Designing a nanobody against a DUF4160 domain-containing protein

The target is a DUF4160 domain-containing protein from a Chloroflexota bacterium.

Target sequence: MPVVLRTRGYVFRFRAIDRSEPPHVHVNGNGGSAKVWLRPVRVAQQRGYSGRRIEEIRRIVQAHSADFEAAWFSFFAR

Starting nanobody, numbered sequentially along the chain: EVQLLESGGGLVQAGDSLRLSCAASGRTERLLTMGWFRQAPGKEREFVAAINVNTGRQYYADSVKGRFTISRDNAKNTVYLQMNSLKPEDTAIYYCAATEEIVDPDEVTAKDFDYWGQGTQVTVSS

The predicted pose of the binder on its target:
């Protein structure tokens, strides 16, 4: 499962098993986990994060959403 | 398995321009970010610029914004650093670096990069 971004104590990664799903990223770190869709950016589910942390995660994913999408399609084209 | 080869360094006068090149070879298909760091004598390596190899999104350190431009060749795994309006404080060894991750410009450090070139010297005289 490739890590795609590390920042602010979060780790953002893809999972190979998710190839057939719409683009999204898995987040771990800072005491929680989350799944975030990329088209459009929306937190799908999460565990262990405060509302402030969720908004921080959403902003990070939004700021990099084009890069995450491009990486998703590049990763799963291989 | 990724090799990075820099070129284009040299000695110039303040106000001059230089263009650095970095060619990546080997197993490059997983790279997401390529960029440049520099190290002046007695200092730590510092971030200069980076580019996402898929989207072309560019990142710059504040000290070089407006003077340096990073670009890529879409047909090759090659990035360029165009350095304009050079100052004596730009004197450093410039290193190409690459990673399989996206980088966050607010937290980018040398530790985010897995592959490094040998470096090319840039010297800017007064």

Every structure here is computed, and every verdict on binding comes from those models rather than from measurement.

Q: The nanobody's L32 rests against the target's A71, and its D104 hydrogen-bonds to the target's T7. What does L32F+D104R do?

A: It is predicted to bind far worse, with no reliable placement on the target. Extra bulk, or a positive charge near the target's R8, could be responsible.

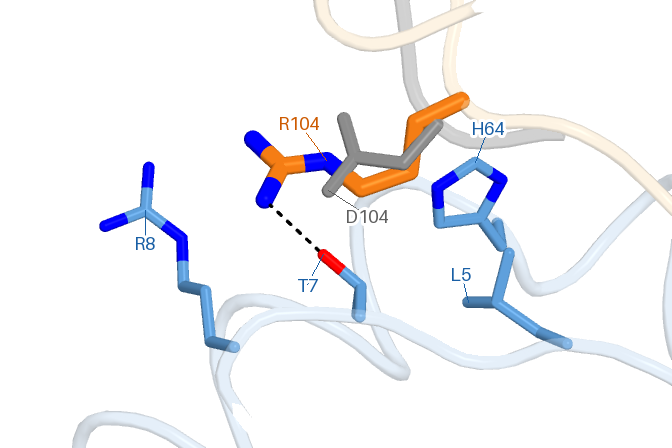
D104R near the target's L5, T7, R8 and H64, with the old side chain gray, the new one orange and target residues blue. Throughout, dashed lines are the polar contacts of just the one model drawn; the description keeps to bonds found in a majority of the models.

Q: Binder R57 forms a salt bridge with the target's D67 and hydrogen-bonds to its H64 and A63 backbone. How does R57F+D104E fare, which also lengthens the acid beside target T7?

A: It is a far poorer predicted binder, and no convincing complex emerges. Phenylalanine cannot replace arginine's polar bonds, though the longer acid may contribute too.

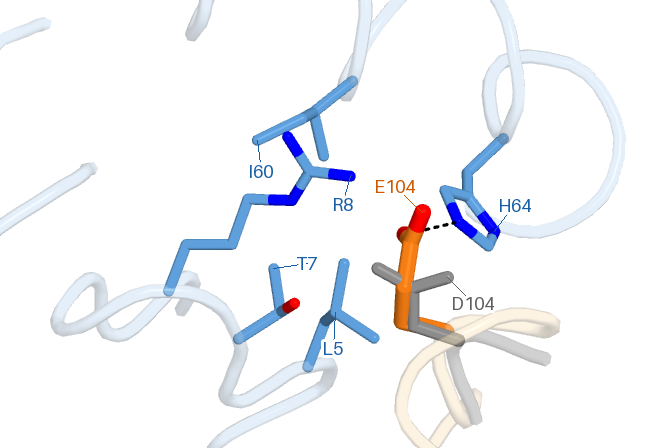
D104E beside the target's L5, T7, R8, I60 and H64.

Q: I102, in CDR3, bonds backbone to backbone with target V4 and nestles among V4, L5, H64, D67 and F68. What about I102L+D104P, which again alters the partner of target T7?

A: The pair is predicted to be neutral, so the starting design stays. L102 keeps the backbone bond and most of the packing, while P104 touches target T7 without a hydrogen bond. That bond appears dispensable here.

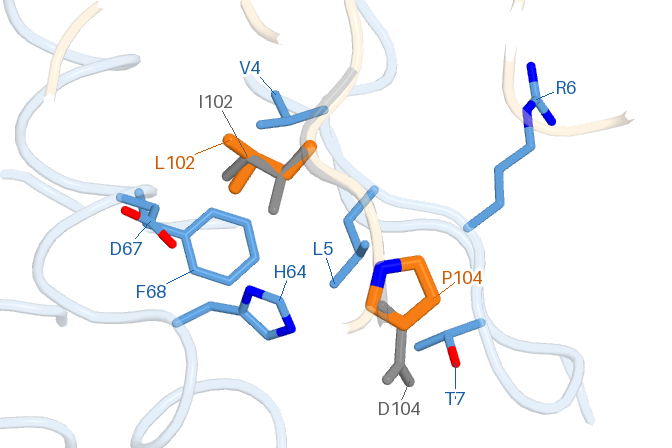
I102L+D104P with the target's V4, L5, R6, T7, H64, D67 and F68.

Q: Binder R30 only grazes the target's P2 and F75, while R57 pairs with its D67. What follows from R30W+R57I?

A: The change is predicted to be very damaging, leaving the binding position uncertain. Losing the salt bridge is a plausible cause, but the bulky tryptophan cannot be ruled out.

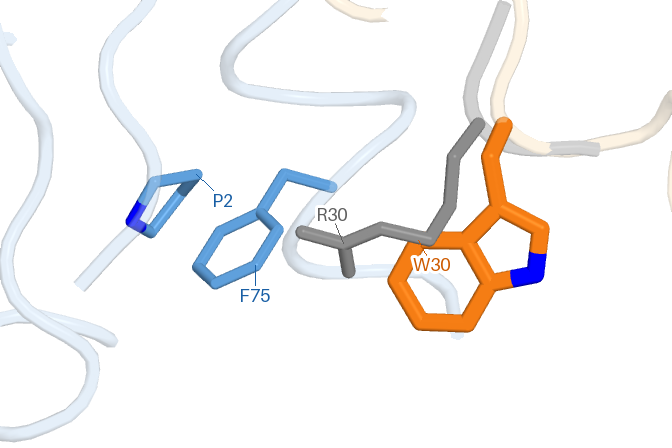
R30W, overlaid on the earlier design's pose, near the target's P2 and F75.

Q: N54, in CDR2, lies against target A70, and binder D112 has no lasting contact. What is expected of N54L+D112L?

A: This variant is a better predicted binder and becomes the best design so far. L54 stays on target A70, L112 brushes target R6, and binder D104 gains a salt bridge to target R8. Leucine probably suits the small, nonpolar A70 on its helix, though either mutation could supply the gain.

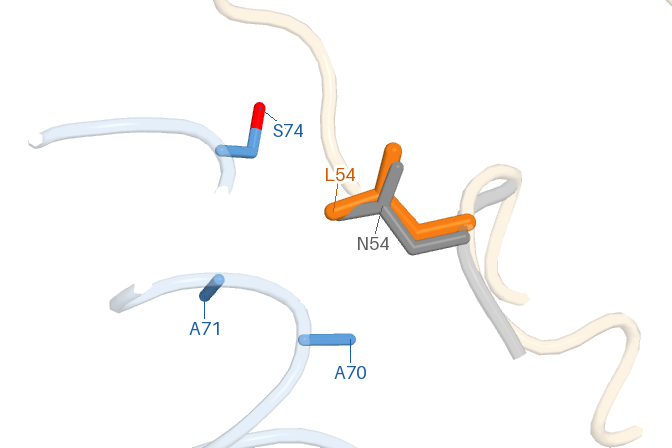
N54L beside the target's A70, A71 and S74.

Q: Binder P105 skims the target's H64, and R57 bonds to its A63, H64 and D67. How does R57Q+P105I compare?

A: It is predicted to bind worse. Q57 hardly reaches target D67, and I105 only skims H64. Glutamine, shorter and uncharged, seems a weak substitute for arginine.

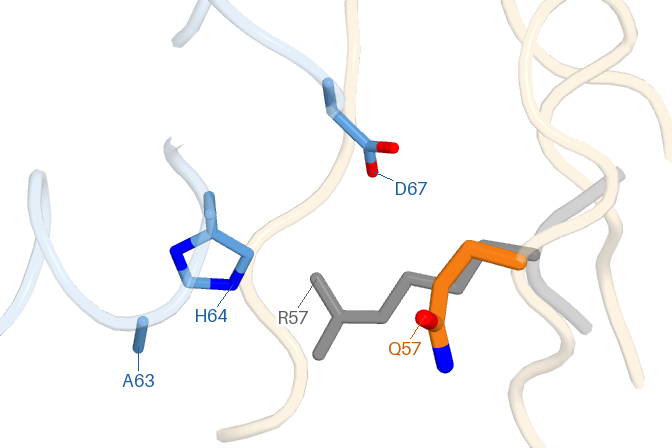
R57Q with the target's A63, H64 and D67.

Q: Binder I102 sits among the target's V4, L5, D67 and F68, and D104 now engages both T7 and R8. What happens with I102Y+D104S?

A: The mutations are predicted to be strongly deleterious, and the model finds no dependable arrangement. Tyrosine may be too large for the pocket, while serine gives up the charge pairing.

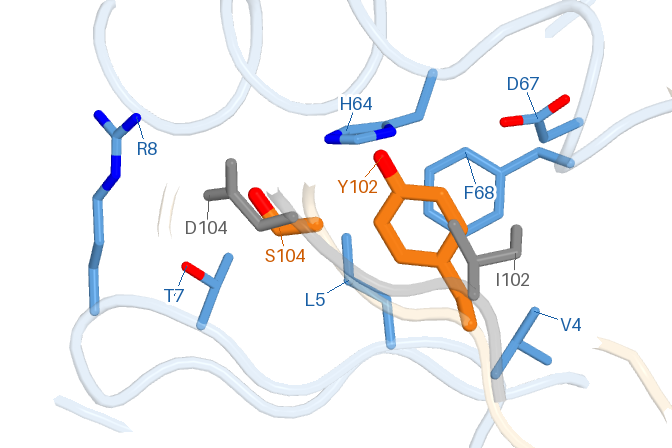
I102Y+D104S, overlaid on the earlier design's pose, with the target's V4, L5, T7, R8, H64, D67 and F68.

Q: Like D104, binder E107 contacts the target's T7 and R8, bonding to T7 and the R8 backbone. What does swapping acid lengths with D104E+E107D do?

A: The swap is expected to hurt. E104 bonds to target T7 and H64 but loses R8, D107 loses steady contact, and binder D106 also lets go of R8. Side-chain reach apparently matters even when charge is preserved.

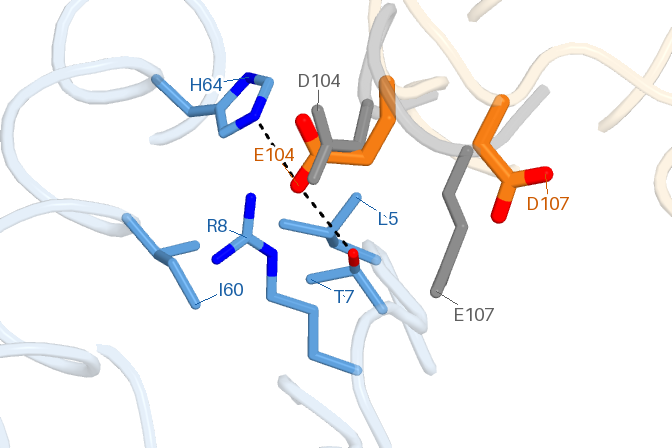
D104E+E107D near the target's L5, T7, R8, I60 and H64.

Q: Binder Y59 hydrogen-bonds to target D67, and L32 leans on target A71. Where does L32W+Y59L land?

A: It is a much poorer predicted binder. L59 loses contact, while W32 reaches the target's V4 and F14 as well as A71. More contact need not mean a better fit, and the large ring may crowd the interface.

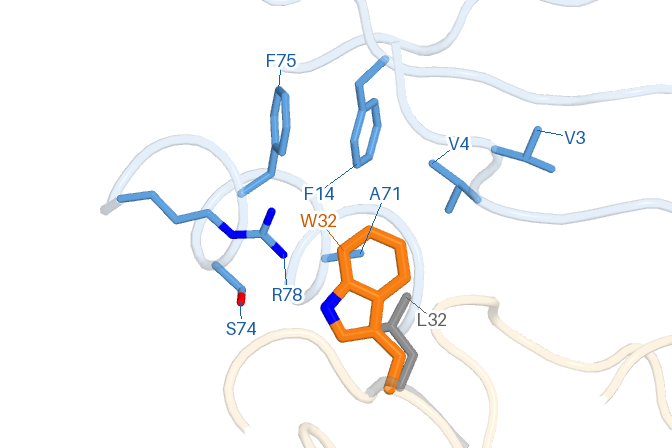
L32W among the target's V3, V4, F14, A71, S74, F75 and R78.

Q: Binder E100 lightly touches target V3, and I102 fills the pocket by target V4, L5, D67 and F68. What comes of E100N+I102L?

A: The pair is predicted to be beneficial and is carried forward. Both positions keep their contacts, and binder N52 gains a hydrogen bond to target D67. That bond also appeared with I102L+D104P, so leucine may subtly adjust the fit, but the credit cannot be divided.

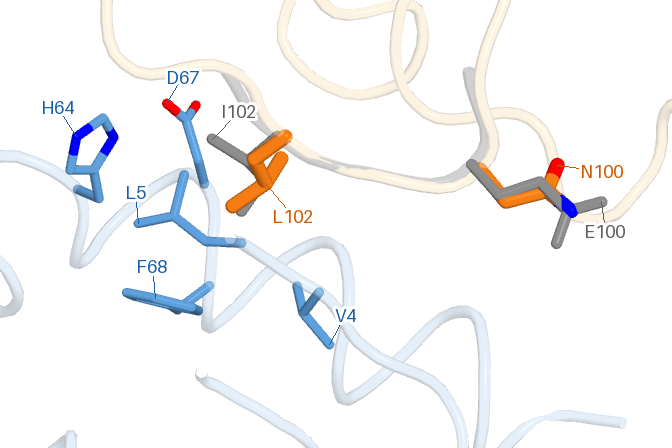
I102L, made together with E100N, with the target's V4, L5, H64, D67 and F68.

Q: Binder R57 still holds the target's D67 and A63 backbone, and P105 still grazes its H64. What about R57Q+P105L?

A: This variant is predicted to bind much worse. Q57 scarcely meets target D67, L105 has no stable partner, and binder D104 loses its salt bridge to target R8. The arginine again looks important, although proline may also help shape CDR3.

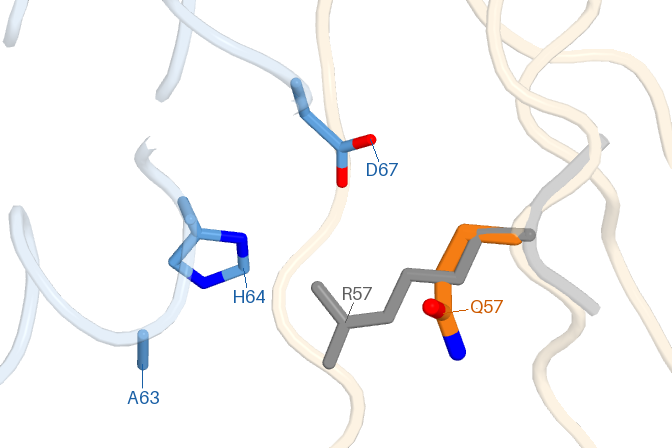
R57Q beside the target's A63, H64 and D67.

Q: Binder Y59 bonds to target D67, and E107 to target T7 and the R8 backbone. How does Y59L+E107Y fare?

A: It is predicted to be tolerated, without displacing the best design so far. L59 makes no steady contact, and Y107 simply lies against target R8. Those hydrogen bonds seem replaceable, which casts suspicion on the tryptophan in L32W+Y59L.

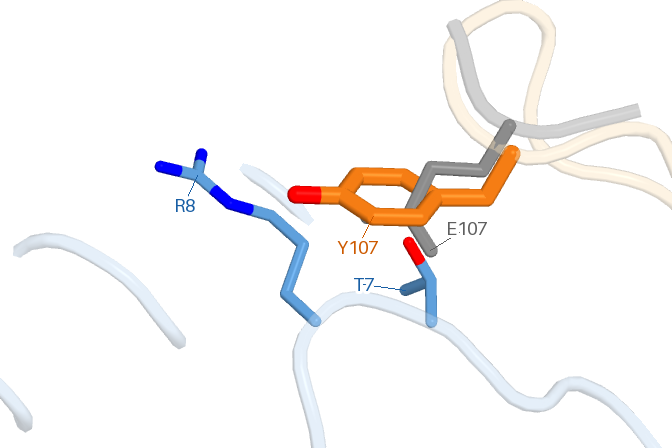
E107Y near the target's T7 and R8.

Q: Binder L54 now covers the target's A70 and S74, while L102 occupies the pocket by its V4 and F68. What does L54A+L102M bring?

A: It is expected to hurt badly. A54 hardly touches target A70, whereas M102 keeps the pocket contacts and adds H64. Binder N52 and D104 lose their bonds to target D67 and R8, respectively. Reduced helix coverage is a likely cause, though methionine may share the blame.

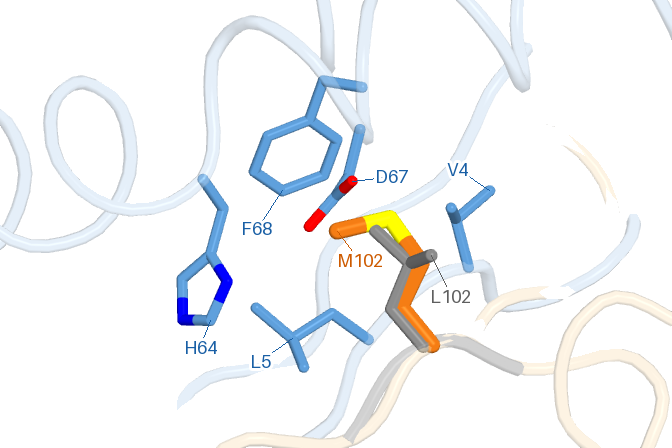
L102M with the target's V4, L5, H64, D67 and F68.

Q: Binder N52 hydrogen-bonds to target D67, and D106 forms a salt bridge with target R8. What is the effect of N52F+D106E?

A: The predicted effect is neutral, and neither mutation is kept. F52 presses against target D67, E106 only brushes R8, and binder L54 extends to target A71. New packing may offset the lost polar bonds.

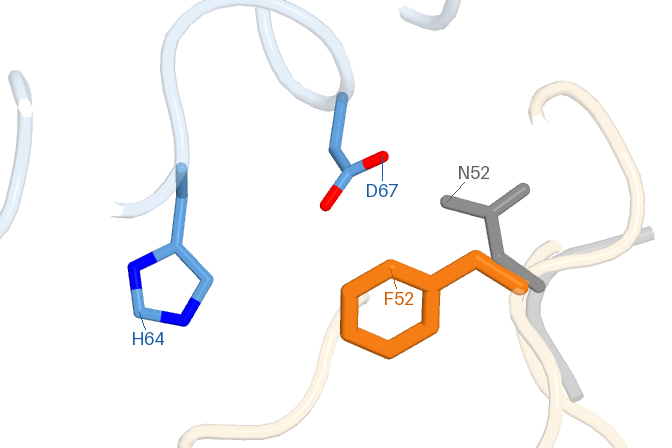
N52F beside the target's H64 and D67.

Q: In CDR1, E29 just grazes target R78, and R30 places a like charge near it. What follows from E29L+R30H?

A: The variant is predicted to bind about as well and is not kept. Both new residues contact target R78, with H30 adding a hydrogen bond. This edge of the interface seems to matter little.

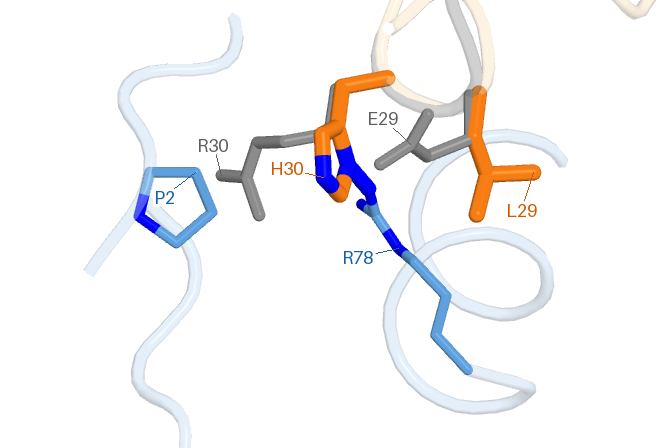
E29L+R30H near the target's P2 and R78.

Q: With binder N52 still bonded to target D67 and D106 to target R8, how does N52V+D106G do?

A: It is predicted to be advantageous and becomes the best design so far. V52 sits against target D67, G106 has no steady contact, and binder D104 gains a hydrogen bond to target H64. Valine may fit snugly, or glycine may let CDR3 settle; the contacts alone do not explain the gain.

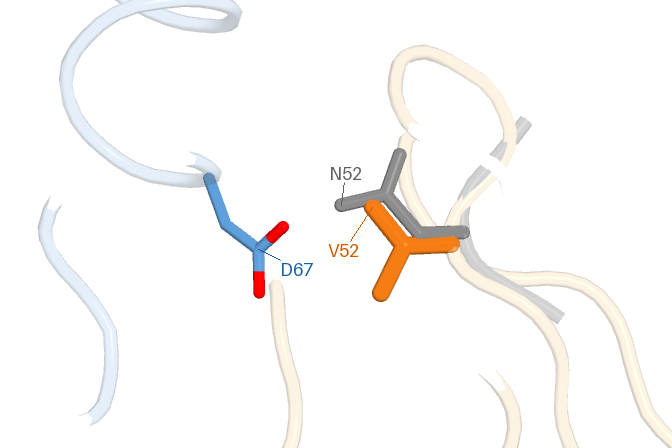
N52V beside the target's D67.

Q: Binder E29 now makes a backbone hydrogen bond to target R78, and D104 engages the target's T7, R8 and H64. What about E29S+D104A?

A: The pair is predicted to be tolerated but is not adopted. S29 skims target S74, A104 lightly touches target L5, T7 and H64, and binder E107 loses R8. The contacts do not explain why these losses cost so little.

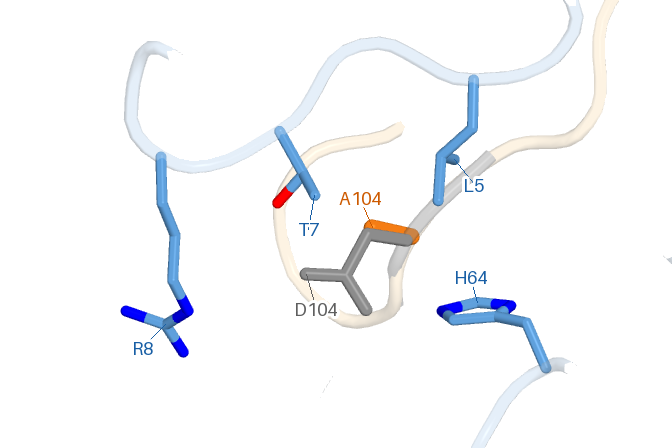
D104A with the target's L5, T7, R8 and H64.

The best design overall carries N52V+N54L+E100N+I102L+D106G+D112L. It is a far better predicted binder than the start, with a confidently modelled interface.

Final sequence: EVQLLESGGGLVQAGDSLRLSCAASGRTERLLTMGWFRQAPGKEREFVAAIVVLTGRQYYADSVKGRFTISRDNAKNTVYLQMNSLKPEDTAIYYCAATNELVDPGEVTAKLFDYWGQGTQVTVSS

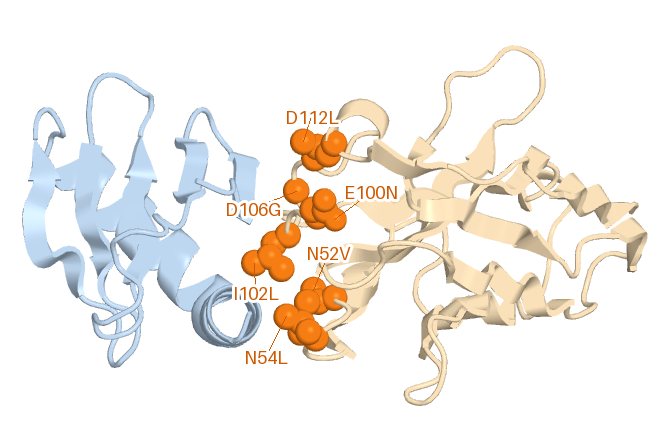
The final complex, with the target pale blue, the binder pale orange and side chains that differ from the start as orange spheres.

What this target wants must be inferred from paired mutations. The predictions favor leucine or isoleucine at binder position 102, pairing its backbone with target V4 and packing by L5 and F68. Along the target's helix, they favor arginine at 57 facing D67, leucine at 54 over A70, and leucine at 32 against A71. Binder T55 bonding to target D67 and E101 pairing with target R6 persist, but neither is tested.

There is more freedom at binder positions 29, 30, 52, 59 and 106, with valine at 52 and glycine at 106 favored together. D104 and E107 suit the target's T7 and R8, although proline or alanine at 104 and tyrosine at 107 appear acceptable. The predictions argue against replacing R57, putting aromatic rings at 32 or 102, shrinking L54, or placing longer charged side chains at 104.